Side chains at the interface of a minibinder and a YlxR family protein

The target was a YlxR family protein: MGNYPASGARAESKTPWGKEPGDGAGDASRDRPERKGPVRTCVACREEAGRAELIRFVRRPDGSVVVDASGRQPGRGAYLHAAPACLELARKRRALDRALGAPVPPEVWSQIER

The starting design was a minibinder of 77 residues: QATKTFIVLADITEAQAKSEAARRRVVRRTARRFRRKYGRQGFRVYPNRAQVLEYRSNGRRIYRLMIVFLLVPIPGQ

Computed backbone of the complex, before any changes:
């Protein structure tokens, strides 16, 4: 079970990361990214790729724009390679803003650390 | 003071991408890196989930681990 560890300060019995929360948090790797499933287009380089190869950004129904790590958040989606060139181009050219139909706040970009 | 999230895109090798144990080590090392930064801001850092992202660049396969972290406020901070 993918328990967030917010309620436990690193106590061993409450360390969900070390306990494999059903392996759900790391299970995306179980389905190797080999273009199984839907194909999407990266908004920066315009190349097609499997959904597992791309970061999904979503404009939620309330209008907010976030990174959608689950792939399941409702709303209009746009997809982007995690490559530095694609991230930089999308930010400079506002490619996500156009694809989502809404401004991408700077805090969305600042939440992506290297 | 509310729980927040942030995401790290960590460079990993193909061997790391294909091994759950290696991915866990990457997550642990990454968490250690950011505990100093966010601890100074009053947060504890916990990994929540991770996903391997794979793409091609110049004919090479590149692997990144997308790690979602929770920032949990430290009481009294």
């Amino acid at each position: 079970m993918g328990n967030y560890p917010a309620s436990g300060a690193r106590a061993e019995s409450k360390t969900p990361w070390g306990k494999e929360p059903g392996d759900g948090a790391g299970d995306a790797s179980r389905d190797r990214p080999e273009r199984k499933g839907p194909v999407r287009t990266c908004v920066a380089c315009r190349e097609e790729a499997g959904r597992a190869e791309l970061i999904r950004f979503v404009r939620r129904p309330d209008g907010s724009v976030v990174v959608d790590a689950s792939g399941r958040q409702p709303g209009r989606g746009a997809y982007l390679h995690a490559a530095p060139a694609c991230l930089e181009l999308a930010r400079k050219r506002r490619a996500l803003d156009r694809a989502l139909g809404a401004p991408v706040p700077p805090e969305v970009w600042s939440q992506i650390e290297r | 003071q509310a729980t927040k999230t942030f995401i790290v895109l960590a460079d990993i090798t193909e061997a790391q991408a294909k091994s759950e144990a290696a991915r866990r080590r990457v997550v642990r090392r990454t968490a250690r890196r950011f505990r100093r930064k966010y601890g100074r801001q009053g947060f504890r850092v916990y990994p929540n989930r991770a996903q391997v992202l794979e793409y091609r660049s110049n004919g090479r396969r590149i692997y990144r681990l997308m790690i979602v972290f929770l920032l949990v406020p430290i009481p009294g901070q």

The site on the target included Ala52 to Ile55, a strand and loop from Val67 to Arg72, His81 to Pro84, and the chain end from Gln111 to Arg114. All structures and outcomes were computed, and none was measured by experiment. Each variant put one binder mutation into the running best, initially the starting design, which had no reliable pose on the target.

Arg28→Val changed the binder's second helix, where no contacts could yet be assigned. For predicted binding, it was inconsequential. The pose remained uncertain, and the starting design stayed the running best.

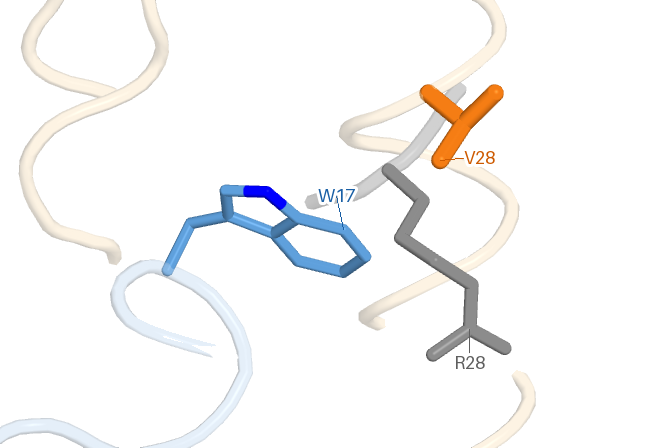
Arg28→Val is shown near target Trp17, with the old side chain gray, the new one orange and the target blue. Each close-up shows one of several predicted models, with close polar atoms joined by dashes; some don't hold up in repeat predictions, and the text doesn't count them.

Glu54→Ser shortened an acidic side chain on the second strand, also without assignable contacts. The prediction was highly favorable, and this variant became the running best. A defined pose appeared, with a hydrogen bond between the backbones of binder Ser54 and target Ala52. Glutamate may have been too large for that close approach, or repelled by target Glu53.

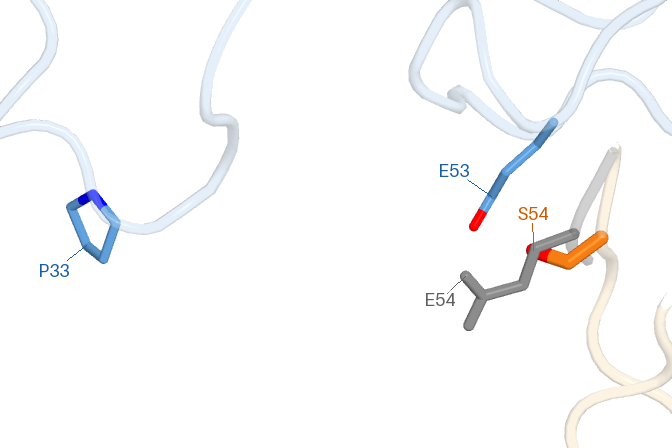
Glu54→Ser is shown with target Pro33 and Glu53.

Met66→Val altered a third-strand residue that rested against target Ile55 and Ala69. The variant showed a large loss of predicted affinity and was dropped. Valine only grazed target Ile55 and Val67, and binder Thr5 lost its hydrogen bond to target Gln111. Reaching this hydrophobic patch probably required methionine's length.

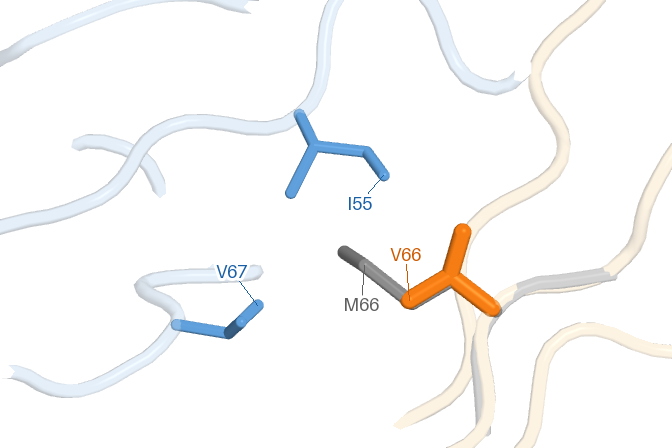
Met66→Val is overlaid near target Ile55 and Val67.

Ser54→Val replaced the residue whose backbone bonded to target Ala52. For predicted binding, it was very harmful, so serine stayed. The backbone bond survived, but the pose shifted, breaking the hydrogen bond from binder Thr5 to target Gln111 and the salt bridge from binder Arg61 to target Glu53. Since both glutamate and valine fared poorly, this position seemed to need a small, neutral, polar side chain.

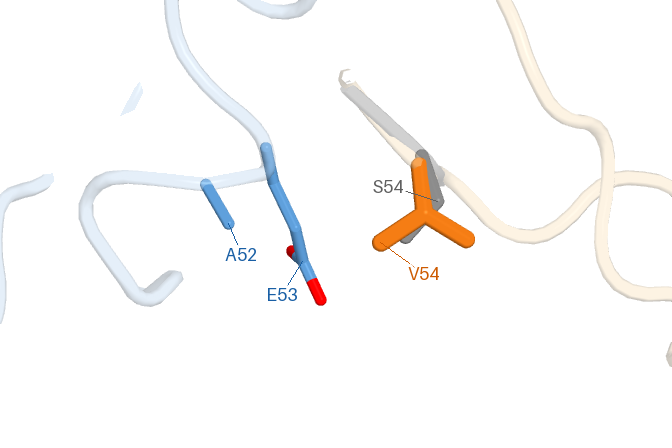
Ser54→Val is overlaid near target Ala52 and Glu53.

Arg49→Glu reversed the charge of a second-strand residue lying against target Ala69 and Ser70. Its modelled effect was unfavorable, and arginine was retained. In a shifted pose, glutamate merely brushed those residues and target Trp17, while binder Thr5 lost its bond to target Gln111. Arginine's longer side chain may have fitted this loop better.

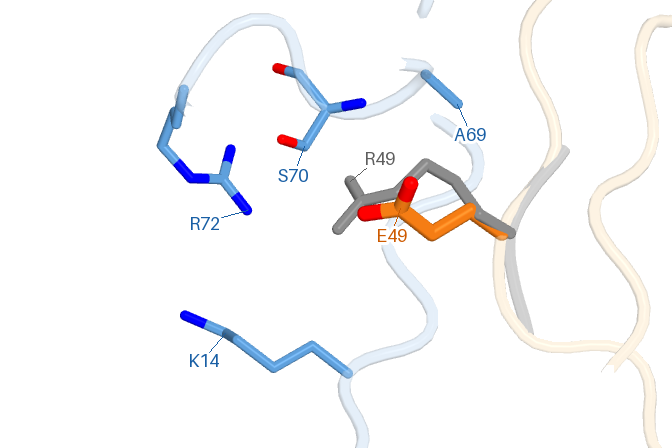
Arg49→Glu is overlaid near target Lys14, Ala69, Ser70 and Arg72.

Tyr55→Thr removed a second-strand ring that covered target His81, Ala82, Ala83 and Pro84. Predicted affinity fell sharply, and tyrosine was kept. The binder could no longer be placed reliably. Although threonine suits strands, it presumably could not replace the ring's broad packing surface.

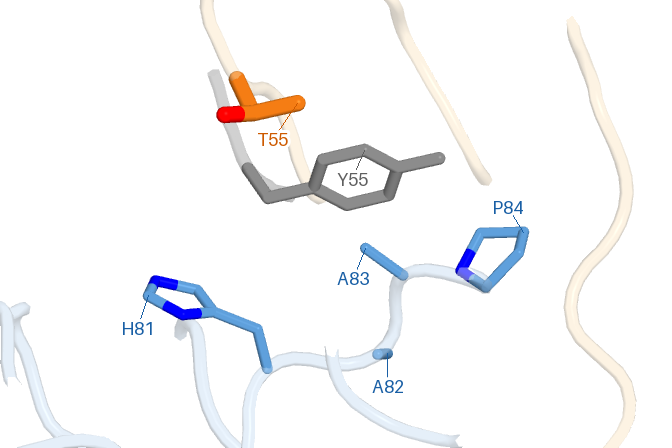
Tyr55→Thr is shown with target His81 to Pro84.

Phe6→Ile changed a first-strand residue that leaned on target Glu113. For predicted binding, it was beneficial, and it joined Ser54 in the running best. Isoleucine touched target Gln111 and Glu113 only lightly. Binder Leu9 gained packing against target Ala82, while binder Thr5 lost its hydrogen bond to target Gln111. A smaller, β-branched residue may have let the strand settle better.

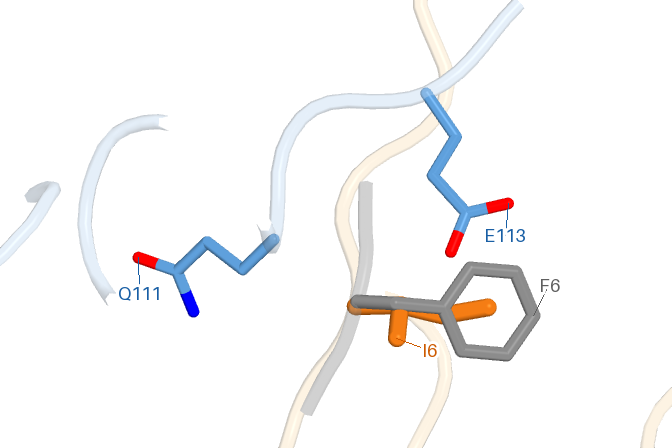
Phe6→Ile is overlaid near target Gln111 and Glu113.

Asn48→Gln lengthened a second-strand amide with no persistent target contact. It had no appreciable computed effect and was not kept. Glutamine just reached target Tyr4, probably too lightly to matter.

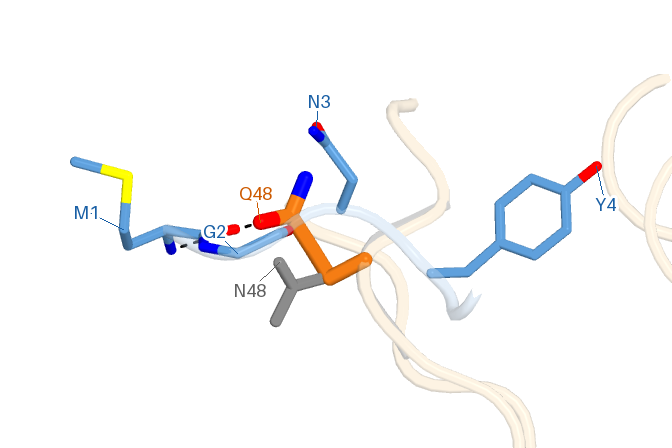
Asn48→Gln is overlaid near target Met1 to Tyr4.

Ile6→Val trimmed the residue that skimmed target Gln111 and Glu113. Predicted affinity was on a par with the running best, which kept isoleucine. Valine packed against target Glu113, as phenylalanine had, suggesting that modest size or β-branching mattered more than that contact.

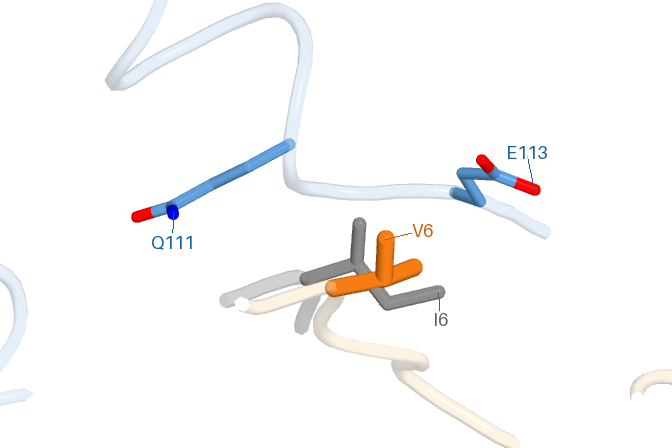
Ile6→Val is shown with target Gln111 and Glu113.

Arg49→Glu was tried again with Ile6 present, where the arginine lay against target Ala69 and Ser70, near the like charge of target Arg72. For predicted binding, it was harmful, and it was discarded. Glutamate packed against target Trp17, Ala69 and Ser70, formed a salt bridge with target Arg32 and hydrogen bonded to the target Ser70 backbone. Binder Arg23 also paired with target Asp31.

However, the pose moved. Binder Leu9 and Leu53 lost their packing against target Ala82 and Glu53, respectively, and the backbone bond of binder Ser54, by then made to target Glu53, returned to Ala52. Those disturbances apparently outweighed the new charge pairs.

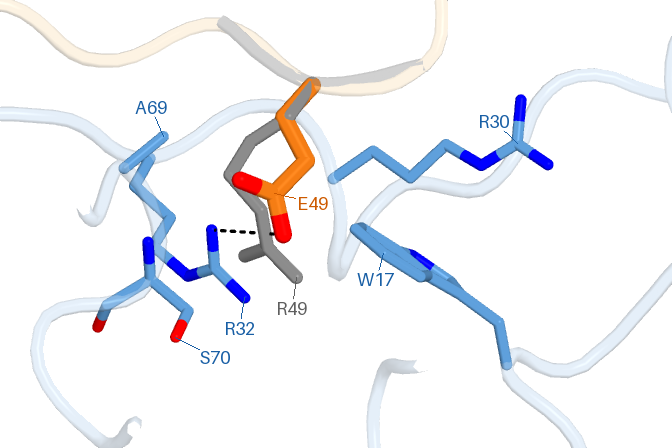
Arg49→Glu is overlaid near target Trp17, Arg30, Arg32, Ala69 and Ser70.

Arg24→Ile replaced a second-helix residue that had no steady partner on the target. The prediction was essentially unchanged, and arginine stayed. Isoleucine packed against target Thr15, Pro16 and Trp17, and binder Pro47 met target Pro16. The contacts did not explain why this added packing brought no benefit.

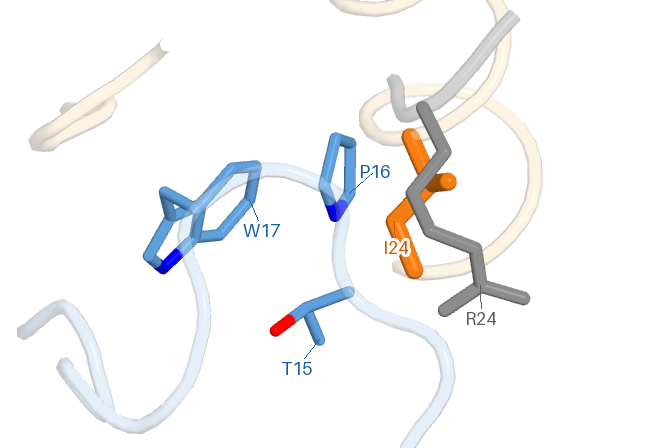
Arg24→Ile is shown with target Thr15, Pro16 and Trp17.

Arg23→Val changed the neighboring helix residue, likewise free of lasting target contact. Predicted affinity held level, and the mutation was set aside. Valine found no partner either, which probably explained the tolerance.

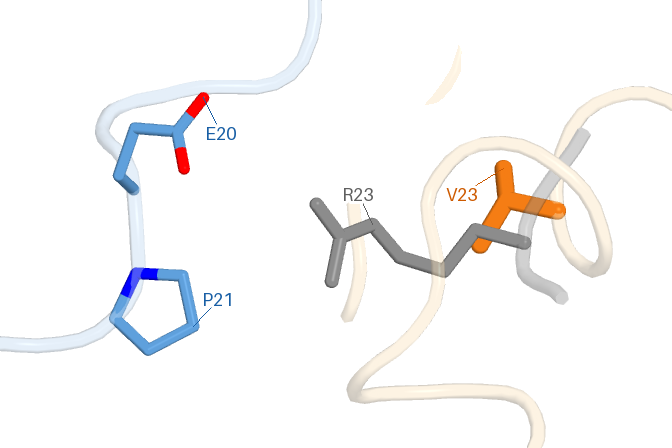
Arg23→Val is shown with target Glu20 and Pro21.

Ile7→Phe enlarged a first-strand residue that sat against target Val67, Gln111 and Ile112, with hydrogen bonds from its backbone to those of target Gln111 and Glu113. For predicted binding, it was beneficial, and it entered the running best. Phenylalanine kept all these contacts as the pose adjusted. Binder Val8 gained packing against target Glu113, while binder Thr5 lost a backbone hydrogen bond to target Gln111 and binder Leu9 left target Ile55. The ring probably filled this largely hydrophobic spot more completely.

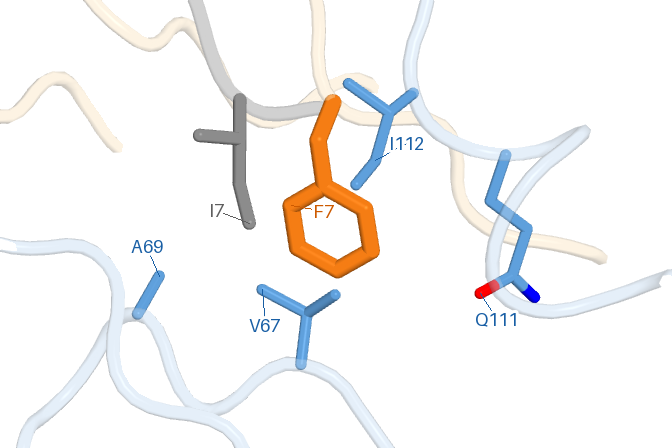
Ile7→Phe is shown with target Val67, Ala69, Gln111 and Ile112.

Arg56→Lys exchanged basic residues at a second-strand position without stable target contact. The modelled effect was negligible, and arginine remained. The pose shifted, but lysine also stayed unengaged, so the choice seemed unimportant.

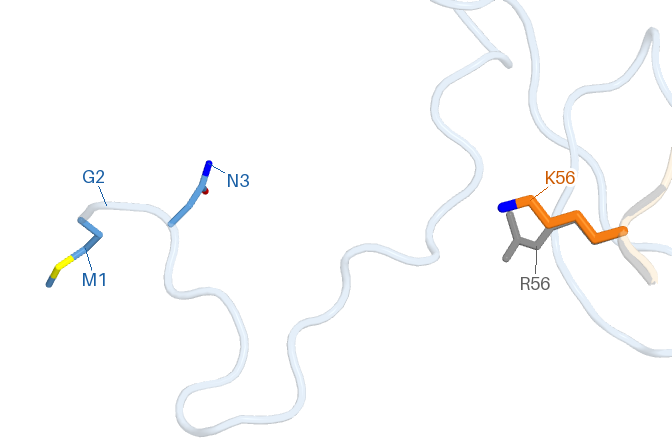
Arg56→Lys is shown with target Met1, Gly2 and Asn3.

Glu20→Gln neutralized a second-helix residue that lay clear of the target. The variant roughly matched the running best in predicted affinity and did not replace it. Despite a change of pose, glutamine made no lasting contact, and this charge was probably too remote to matter.

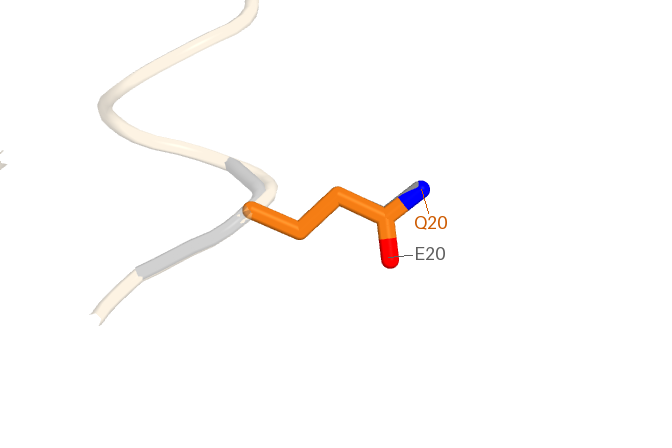
Glu20→Gln is overlaid, with no target residue near enough to draw.

Gln51→Lys added a charge on the second strand, where glutamine brushed target Ala52, Leu54 and Ala69. For predicted binding, it was inconsequential, and glutamine stayed. In a shifted pose, lysine packed against target Ala52, and binder Asp11 formed a salt bridge with target Arg114. The cost of removing water from those charges may have offset their attraction.

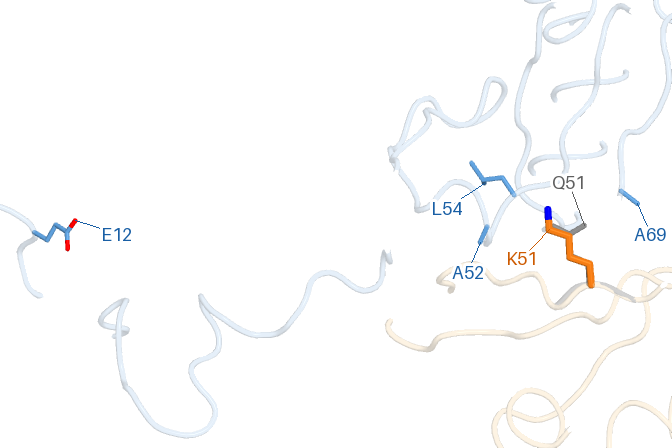
Gln51→Lys is shown with target Glu12, Ala52, Leu54 and Ala69.

Arg60→Met removed a third-strand charge with no consistent target partner. The computed effect was neutral, and the mutation was not carried forward. The pose moved, but methionine likewise appeared to lie outside the interface.

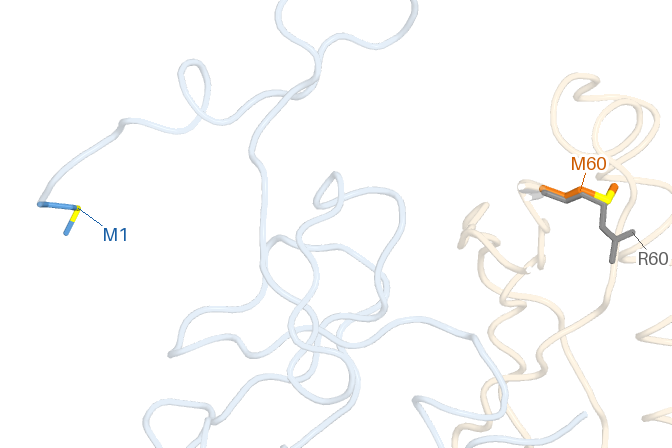
Arg60→Met is shown with target Met1.

Thr5→Gln lengthened a first-strand residue in slight contact with target Gln111. Predicted affinity was about equal, so threonine stayed. Although the pose shifted, glutamine made the same glancing contact, suggesting that extra reach offered little here.

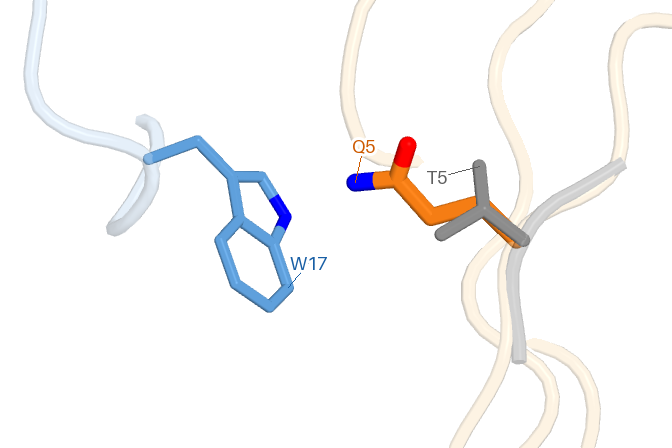
Thr5→Gln is overlaid near target Trp17.

The best design overall was Phe6→Ile/Ile7→Phe/Glu54→Ser, which ranked far above the start and had a confidently predicted interface.

Its sequence was: QATKTIFVLADITEAQAKSEAARRRVVRRTARRFRRKYGRQGFRVYPNRAQVLSYRSNGRRIYRLMIVFLLVPIPGQ

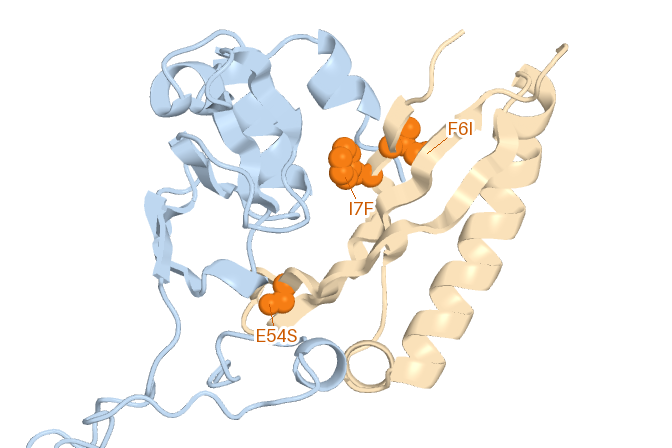
The whole complex is shown with the target pale blue, the binder pale orange and the side chains that differ from the start as orange spheres.

The predictions favored a binder that met this target mainly with its strands. On the first strand, they preferred isoleucine or valine at position 6 and phenylalanine at position 7, packed against target Val67, Gln111 and Ile112. Binder Phe7 and Leu9 also bonded backbone to backbone with the target's chain end. On the other strands, they favored a small Ser54 beside the target Glu53 backbone, an aromatic Tyr55 over target His81 to Ala83, a long hydrophobic Met66 against target Ile55 and Ala69, and Arg49 along target Ala69 and Ser70.

Other modelled contacts were never tested by mutation. Binder Leu53 packed against target Glu53 to Ile55 and Ala82, binder Arg64 met target Ala82 and Pro84, and binder Lys37 and Arg61 formed salt bridges with target Glu113 and Glu53, respectively.

In the binder, the predictions disfavored glutamate or valine at position 54, short branched residues at 55 and 66, phenylalanine at 6, and glutamate at 49. Extra contacts around the rim brought no predicted gain, so the fit of the central strands appeared to be the thing to preserve.